Substitutions in an antibody Fv against an E. coli RHS repeat protein

The starting design is an antibody Fv modelled against an RHS repeat domain-containing protein from Escherichia coli, possibly just one domain of it. However believable they seem, all structures and binding effects here come from computation, not measurement.

Target sequence: KKEHTDGSVTQSQFDAVGRLKTQTDAAGRTTEYSPDVVTGLITRITTPDGRASAFYYNPHSDFPCATEDATGSRKTMTWSRYGQLLSFTNCSGYVTRYDRQLTSATG

Starting design: VH: EVQLVESGGGVVQPGGSLRLSCVASGFILGSSSMNWVRQAPGKGLEWVAFVRRGSNEKYYAESVRGRFTISRDDSKNTVFLQMDSLRPEDTAIYYCAKQVFLFLGFGLRTFFFHWGQGTLVTVSS VL: QSALTQPASVSGSPGQSITISCTGTTSDIGLFDNVSWYQQHPGKAPKAIIFDVSQRLSGISNRFSGSKFGNTASLTISGLQAEDEADYYCAAYDDDDRWLFGGGTKVTVL

Computed backbone of the complex, before any changes:
């Protein structure tokens, strides 16, 4: 489920080197992030209810190649060189592909 | 303390060349995707070039493609911008900027977190 | 090449609120929440103040807020103070150019 971020998060906490640590919503609920200490890329997200998802990256990519949710369900993804999601493979092996034409094709 | 320090700017004639350097401290440059962003006097910001963390993946603004080359030397924590065939419209302060990529579970977000103080390039006949 | 459109200047009196618009296309802003805002005082480097449309970086006053409606992102500064006098730039991703900046808005505190 993709969420818009502009309505619920009121505070983001970064460390001095730009690694995101937490985000807190208007109700005071906190999402915790586990950034890679070297790259700053998010490797784990823990929602306020304690559920955690893991994210994996290839050595020279800024985009996750795989995720694993709290139930252990694993998904893989591919991205354009511009950071647009191109494909998504669920745990059953079904692939969803996205046409990333600029403008009217996306919206 | 994170610092980005640009150098190599100066005055050059049209058609000339300059090489800018950006030395990073307080973080490992090889683990970060880096950009050059320029600002002509009295004008706004314009993105110029990008190089992906730990790699040779590079992108350029159309206005500089074929004339500018971004590169990195991660052993020296340094990013470079080689500027050839310079034109008067390339006159600007050139900033080095660290780009942050955040996958928030619901989407990818990115922005320029750290900026250097810039180095001035003046191209004048 | 498309650019993000910002007003050239906005002014307000101390204590008032001002809003800076940043208008792009559906592919620049409308469909994506990857808008960031930068403050630049004279003679200084830009400084990131907001990312992800509305998220303030650490140390940025809650007087700064961001929002988006349709193809327009907005930066609002409430309780305007003399220190807010600066140039403000929005930035967004564009498939053709990767990054677009707005033309910048000079904020003047009267």
């Amino acid at each position: 489920k993709k969420e818009h971020t502009d309505g619920s998060v009121t505070q983001s906490q970064f460390d001095a080197v730009g690694r995101l640590k937490t985000q807190t919503d208007a109700a005071g609920r906190t999402t915790e992030y586990s950034p890679d200490v070297v790259t700053g890329l998010i490797t784990r997200i823990t929602t306020p209810d304690g559920r955690a998802s893991a994210f994996y990256y290839n050595p020279h990519s800024d985009f996750p190649c795989a995720t694993e949710d709290a139930t252990g369900s694993r998904k893989t993804m591919t991205w354009s060189r511009y950071g647009q999601l191109l494909s998504f493979t669920n745990c059953s092996g079904y692939v969803t592909r996205y046409d990333r034409q600029l403008t009217s094709a996306t919206g | 303390e994170v610092q980005l320090v640009e150098s190599g700017g100066g005055v050059v004639q049209p058609g000339g060349s300059l090489r800018l350097s950006c030395v990073a401290s307080g973080f490992i440059l090889g683990s970060s995707s880096m950009n050059w962003v320029r600002q002509a006097p009295g004008k706004g910001l314009e993105w110029v070039a990008f190089v992906r963390r730990g790699s040779n993946e590079k992108y350029y603004a159309e206005s500089v493609r074929g004339r500018f080359t971004i590169s990195r030397d991660d052993s020296k924590n340094t990013v470079f911008l080689q500027m050839d065939s310079l034109r008067p419209e390339d006159t600007a302060i050139y900033y080095c900027a660290k780009q942050v990529f955040l996958f928030l579970g619901f989407g990818l977000r990115t922005f320029f977190f750290h900026w250097g103080q810039g180095t001035l390039v003046t191209v004048s006949s | 090449q498309s650019a993000l459109t910002q007003p050239a200047s906005v002014s307000g009196s101390p204590g008032q609120s001002i809003t800076i618009s940043c208008t792009g296309t559906t592919s620049d802003i409308g469909l994506f929440d990857n808008v960031s805002w930068y403050q630049q005082h004279p003679g200084k480097a830009p400084k990131a103040i907001i990312f992800d449309v509305s998220q303030r970086l650490s140390g940025i006053s809650n007087r700064f807020s961001g929002s988006k409606f349709g193809n327009t992102a907005s930066l609002t500064i409430s309780g305007l103070q003399a220190e807010d006098e600066a140039d403000y730039y929005c930035a967004a991703y564009d498939d053709d150019d990767r990054w677009l900046f707005g033309g910048g808005t000079k904020v003047t505190v009267l």

Heavy- and light-chain residues carry the prefixes H: and L: and are numbered sequentially along each chain. Unprefixed residues belong to the target.

CDR-H3 spreads hydrophobic side chains over F14, L20, Y33, F55, F63 and W79, while H:R52 and H:R53 of CDR-H2 form salt bridges with D62. CDR-L2 lies along V9 to F14, and CDR-L3 meets Y82. Each round alters the baseline, the best design so far.

1. Do H:G54S, H:F113P and L:D52N strengthen binding? The backbone of H:G54 hydrogen-bonds to H60, H:F113 rests on F14 and G18, and L:D52 has no lasting target contact. Result: No, predicted binding gets much weaker. No reliable bound structure emerges. Replacing glycine or introducing proline may strain the loops, but the effects cannot be separated.

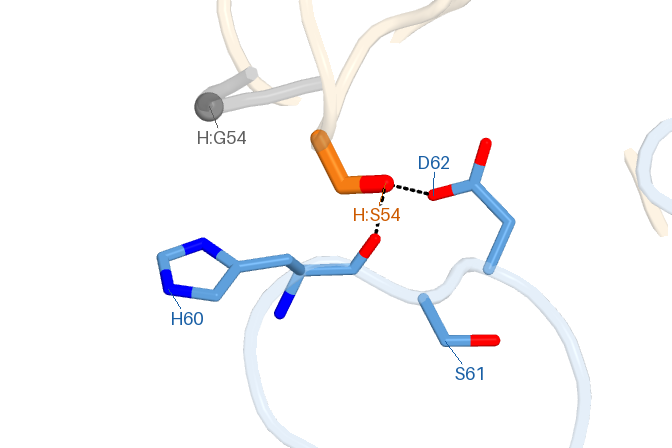
H:G54S near H60, S61 and D62, with the old side chain gray, the new one orange and target residues blue. These views use one predicted model apiece and draw its polar contacts as dashes; a bond that most other predictions lack is treated as absent in the text.

2. Would H:L102F and L:D52E make the binder better? H:L102 in CDR-H3 nestles against F14, L20 and I42, while L:D52 in CDR-L2 is unengaged. Result: Probably not; it looks far worse. The complex cannot be modelled with confidence. An aromatic ring may be too bulky for this hydrophobic patch, though the longer acid could also matter.

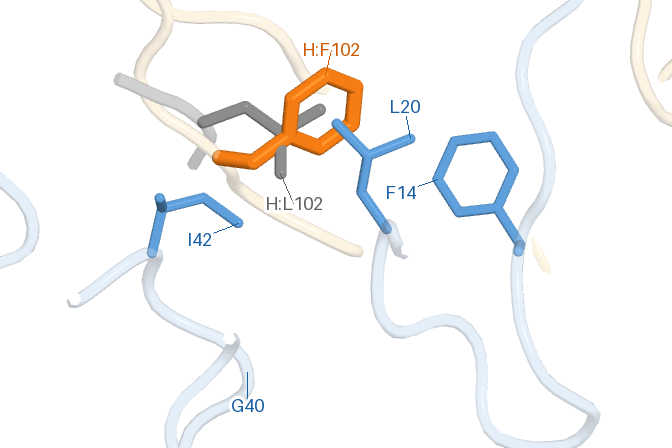
H:L102F beside F14, L20 and I42.

3. How do H:F113G and L:D96S look for binding? H:F113 covers F14 and G18, and L:D96 in CDR-L3 has no regular partner. Result: Poor; predicted binding deteriorates sharply, and the Fv's placement becomes uncertain. Glycine, like proline earlier, removes the ring, so lost hydrophobic cover is a plausible cause.

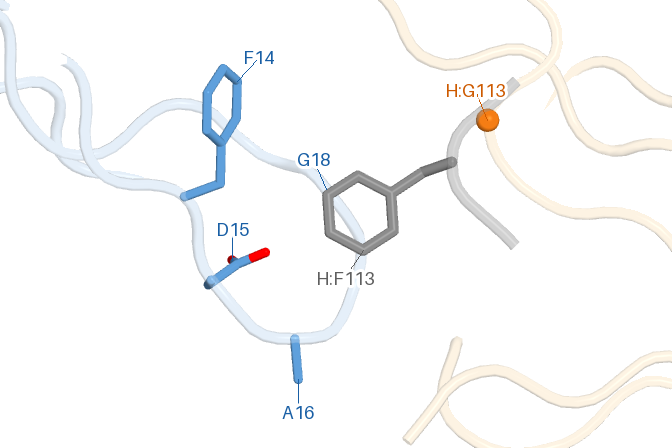
H:F113G near F14, A16 and G18.

4. Are H:S33N and L:Q55M likely to harm binding? H:S33 in CDR-H1 hydrogen-bonds to D62, and L:Q55 in CDR-L2 leans on V9. Result: Yes, likely very harmful. No dependable binding mode appears. Asparagine may crowd the polar network around D62, or methionine may suit the edge of the site less well than glutamine.

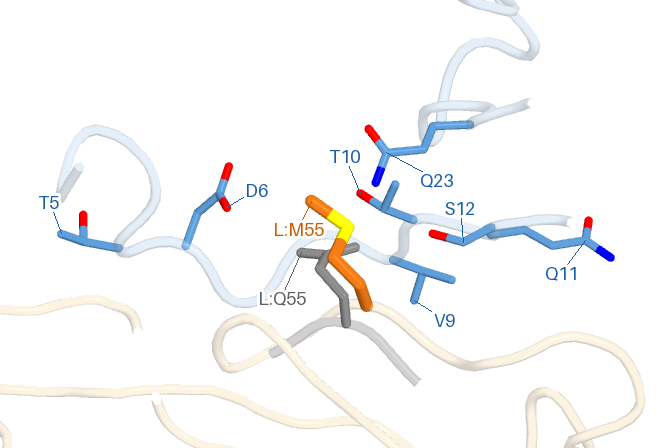
L:Q55M near V9, T10 and S12.

5. If you tried H:F103K and H:F106E, what would you anticipate? Both sit in CDR-H3, where H:F103 meets F55, P64 and W79 and H:F106 makes no steady contact. Result: A steep decline in predicted binding, without a trustworthy structure. Charges near this largely nonpolar surface probably give up water with little in return.

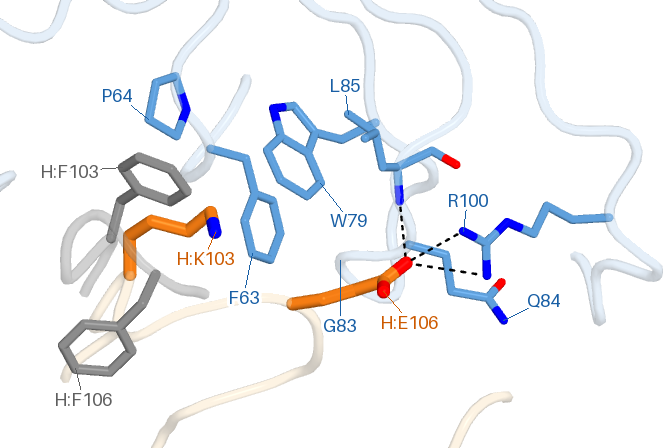
H:F103K and H:F106E with F63, P64 and W79.

6. How does a variant with H:L104Y, H:F106Y and L:D33H compare with the baseline in affinity? H:L104 touches Y33, while H:F106 and CDR-L1's L:D33 stay clear of the target. Result: It is predicted to fall short. H:Y104 keeps Y33, adds L20 and Q23, and hydrogen-bonds to the latter; the other new residues remain unengaged. These added contacts do not explain the decline.

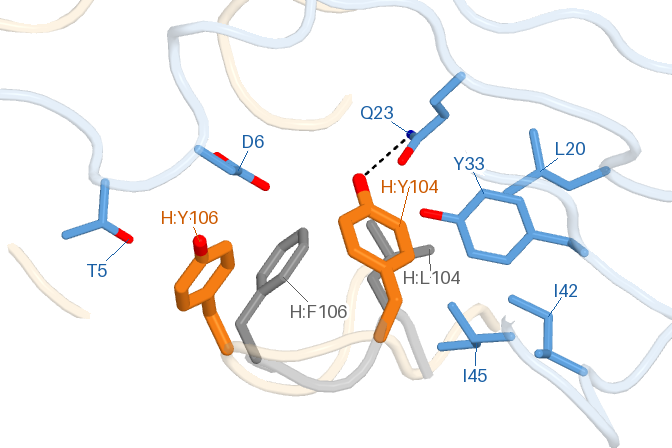
H:L104Y and H:F106Y with L20, Q23 and Y33.

7. Do H:L108V and L:N34Q strengthen binding? H:L108 in CDR-H3 lies against F63 and G83, and L:N34 in CDR-L1 has no steady partner. Result: Yes, predicted binding strengthens, and both join the baseline. H:V108 sits against F63 and W79, L:Q34 stays off the target, and H:H114 loses its hydrogen bond to A16. Compact valine may fit the aromatic pair better, though glutamine could help indirectly.

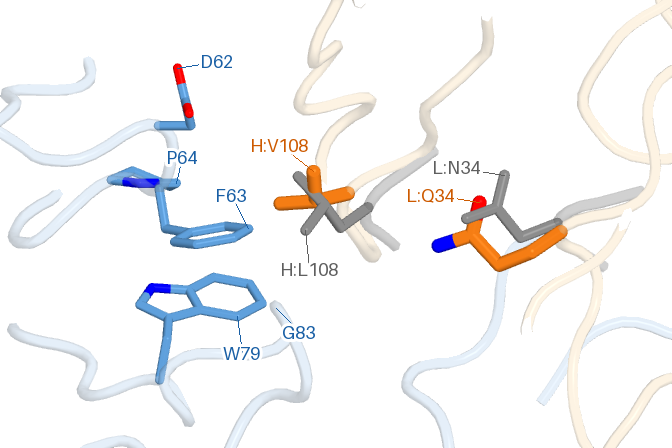
H:L108V and L:N34Q with F63, W79 and G83.

8. Would H:R53Y and H:G54P make the binder better? H:R53 touches L41, forms a salt bridge with D62 and hydrogen-bonds to the backbone of N58, P59 and S61; H:G54 only grazes H60. Result: Probably not; it looks much worse. No convincing complex forms in the model. Tyrosine cannot supply arginine's charge or multiple hydrogen-bond donors, and proline may distort CDR-H2.

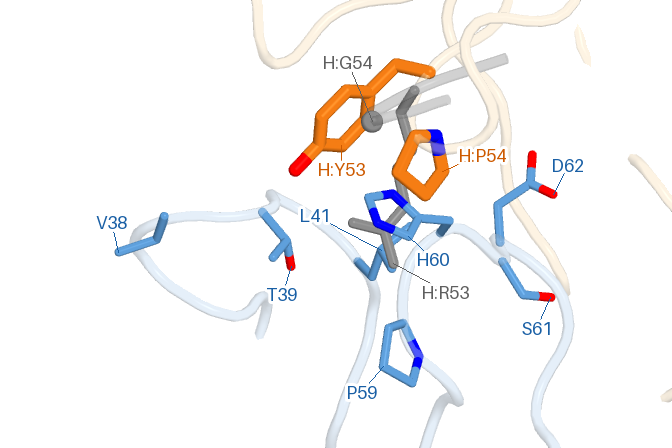
H:R53Y and H:G54P near P59, H60, S61 and D62.

9. How do H:F103N, L:L57F and L:D95L look for binding? H:F103 contacts I45, F55, P64 and W79, L:L57 in CDR-L2 brushes S12 and F14, and L:D95 in CDR-L3 is unengaged. Result: Promising; predicted binding improves, and all three are carried forward. H:N103 keeps F55 and hydrogen-bonds to Y57 and the I42 backbone. L:F57 settles on F14, which H:L102 and H:F111 release, and L:L95 reaches Y82 and A105. New light-chain packing and a polar but uncharged H:N103 may each contribute.

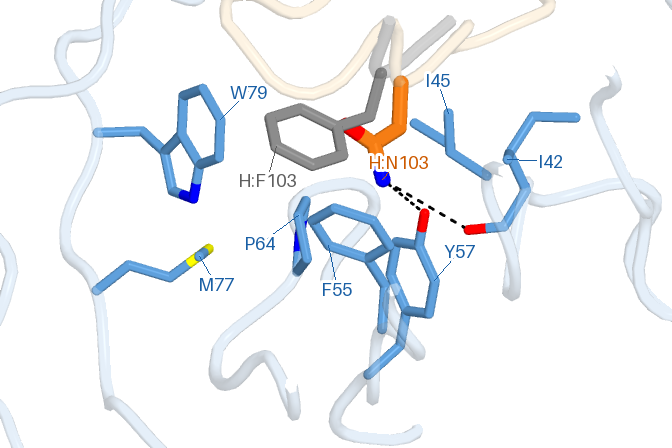
H:F103N among I42, F55, Y57 and W79.

10. Are H:F106Y and L:S58L likely to harm binding? H:F106 just skims W79, and L:S58 in CDR-L2 hydrogen-bonds to the F14 backbone. Result: No, likely neutral, so the baseline stands. H:Y106 has no lasting contact, and L:L58 rests against F14. Hydrophobic packing may roughly repay the lost hydrogen bond.

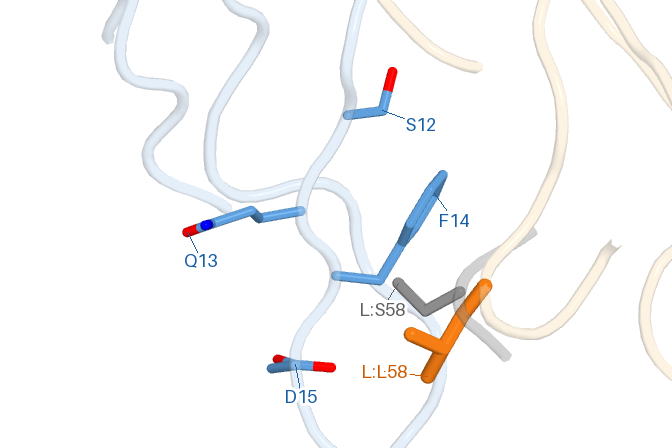
L:S58L beside S12, Q13 and F14.

11. What would you anticipate from H:G105R, L:S27T and L:R56K? H:G105 in CDR-H3 lightly touches I45, F55 and W79, L:R56 in CDR-L2 grazes S12 and F14, and L:S27 in CDR-L1 is unengaged. Result: A large decline in predicted binding. The Fv shifts, H:R105 forms a salt bridge with D6, and L:K56 bonds to S12 backbone to backbone; L:T27 stays free. H:N103 and H:H114 lose hydrogen bonds. Arginine may not fit where glycine lay, displacing the loop.

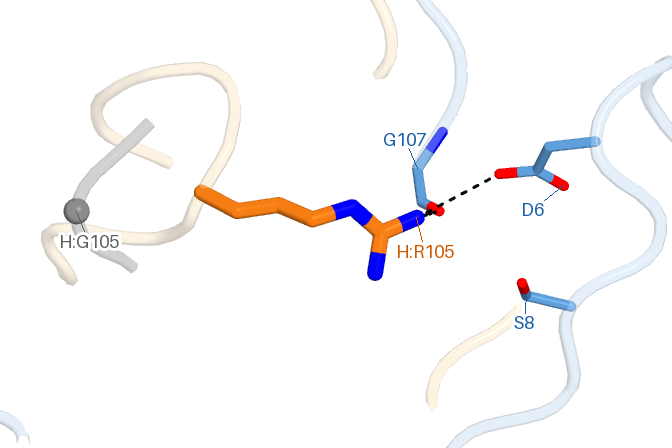
H:G105R near D6 and S8, with the old binder laid onto the new pose.

12. How does a variant with H:S31L, L:D96S and L:R98F compare in affinity? H:S31 in CDR-H1 touches V38 and T39. In CDR-L3, L:D96 now forms a salt bridge with R81, and L:R98 has no steady partner. Result: It is predicted to match the baseline closely and is not kept. H:L31 retains only T39, the salt bridge disappears, and L:F98 lies against R81. Gains and losses may cancel.

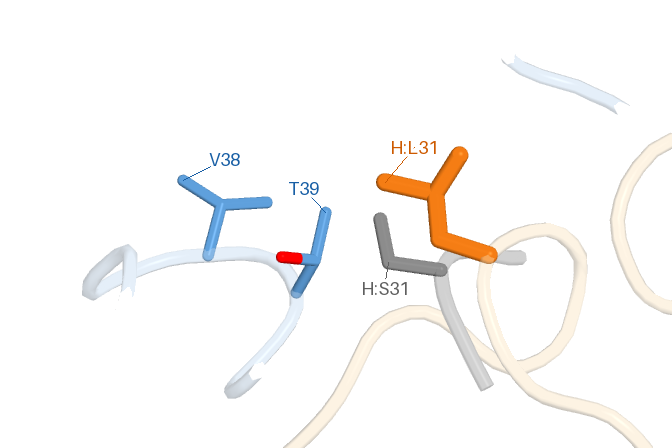
H:S31L beside V38 and T39.

13. Do H:T110S and L:R98F strengthen binding? Neither H:T110 in CDR-H3 nor L:R98 holds a lasting target contact. Result: Yes, predicted binding strengthens, and both enter the baseline. L:F98 meets R81 and Y82, while H:S110 stays unengaged. L:S58 gains a hydrogen bond to the S12 backbone, and H:N103 loses its bond to I42. The ring plausibly adds packing and removes a positive charge near R81, but its effect is not isolated.

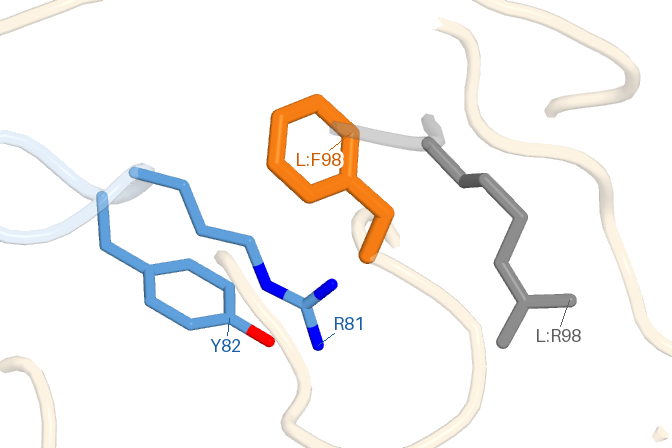
L:R98F beside R81 and Y82.

14. Would L:F51I and L:F57I make the binder better? The framework residue L:F51 and CDR-L2's L:F57 both press against F14. Result: Probably not; it looks far worse. Both isoleucines still reach F14, but hydrogen bonds from H:R53 to N58 and from L:S58 to S12 vanish. Branched aliphatic side chains may cradle F14 less well than flat rings.

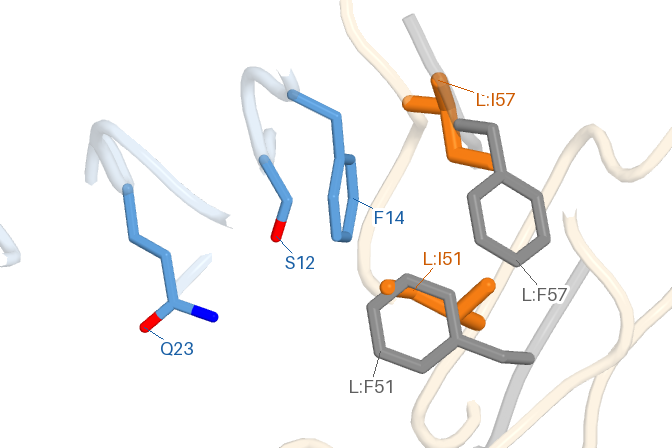
L:F51I and L:F57I near S12, F14 and Q23.

15. How do H:I28L, H:S33N and H:N103F look for binding? H:I28 in CDR-H1 touches V38, H:S33 hydrogen-bonds to D62, and H:N103 lies against F55. Result: Poor; predicted binding deteriorates greatly, and the Fv moves. H:L28 leaves V38, H:N33 keeps the D62 bond, and H:F103 regains P64 and W79. H:R53 loses its packing against D62 and its bond to N58. H:S33N also features in round 4, so crowding near D62 is a suspect.

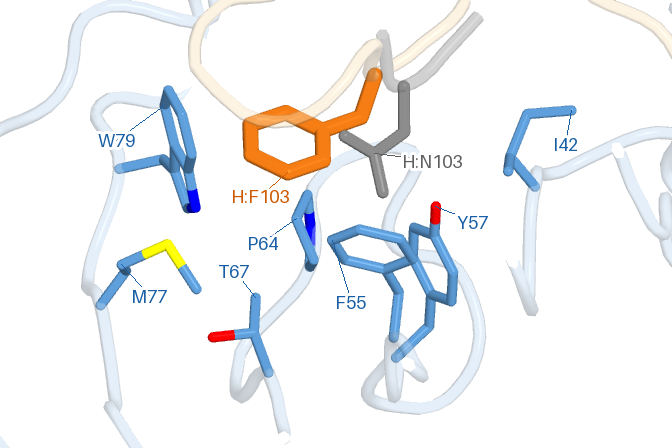
H:N103F among F55, P64 and W79.

16. Are H:G54L, H:L104I and L:F51M likely to harm binding? H:G54 brushes P59 and H60, H:L104 contacts Y33, and L:F51 contacts F14. Result: Yes, likely very harmful. The model finds no reliable placement. Each position has featured in an earlier decline, so blame is unclear, though CDR-H2 may need glycine's flexibility.

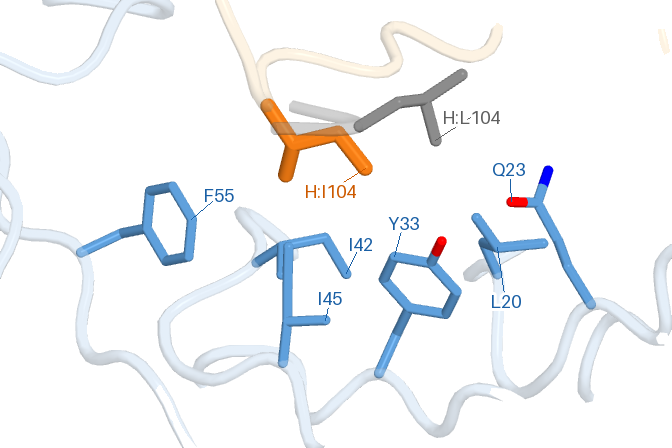
H:L104I near L20, Y33 and I42.

17. If you tried H:L102I and L:S58K, what would you anticipate? H:L102 touches F14 and L20, while L:S58 touches F14 and hydrogen-bonds to the backbone of S12 and F14. Result: Essentially no change in predicted binding, so the baseline stays. H:I102 keeps only L20, and L:K58 lies against F14 without those bonds. A new hydrogen bond from L:Q55 to S12 and contact between H:N103 and I42 may compensate.

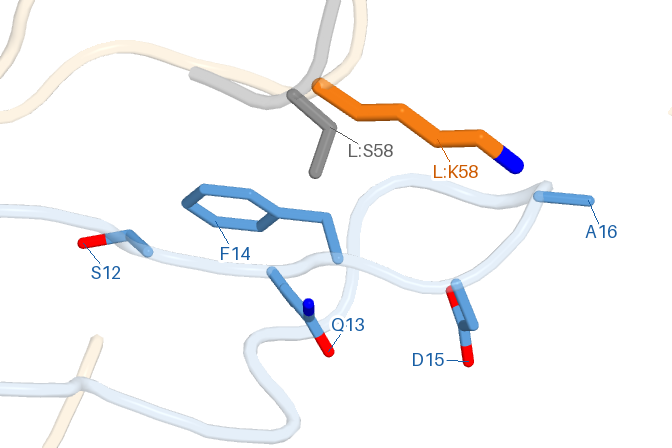
L:S58K near S12, F14 and D15.

The best design is the baseline from round 13, carrying H:F103N, H:L108V, H:T110S, L:N34Q, L:L57F, L:D95L and L:R98F. It is predicted to bind far better than the starting design, with a confidently modelled interface.

Final design: VH: EVQLVESGGGVVQPGGSLRLSCVASGFILGSSSMNWVRQAPGKGLEWVAFVRRGSNEKYYAESVRGRFTISRDDSKNTVFLQMDSLRPEDTAIYYCAKQVFLNLGFGVRSFFFHWGQGTLVTVSS VL: QSALTQPASVSGSPGQSITISCTGTTSDIGLFDQVSWYQQHPGKAPKAIIFDVSQRFSGISNRFSGSKFGNTASLTISGLQAEDEADYYCAAYDLDDFWLFGGGTKVTVL

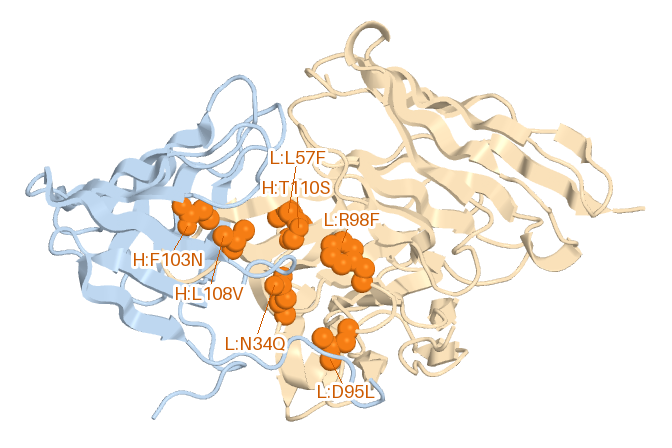
The final complex, with the target pale blue, the binder pale orange and side chains that differ from the start as orange spheres.

What does this target want from a binder? With the caution that every round combines substitutions, the predictions favor a polar anchor at D62: arginines at H:52 and H:53, small H:S33 and flexible H:G54. They favor aromatic rings at L:51 and L:57 against F14, and at H:113 over G18.

In CDR-H3, they favor moderately sized aliphatic side chains: leucine or isoleucine at H:102 by L20, leucine at H:104 by Y33, and valine at H:108 by F63 and W79. Uncharged H:N103 suits the F55 surface. Around R81 and Y82, hydrophobic L:L95 and L:F98 accompany the predicted gains, while L:58 appears tolerant.

The predictions argue against new charges at the CDR-H3 tip, replacing H:G54 or H:G105, enlarging H:S33, adding rings at H:102 or H:104, and removing those around F14 and G18. An extra hydrogen bond or salt bridge is no guarantee of better predicted binding.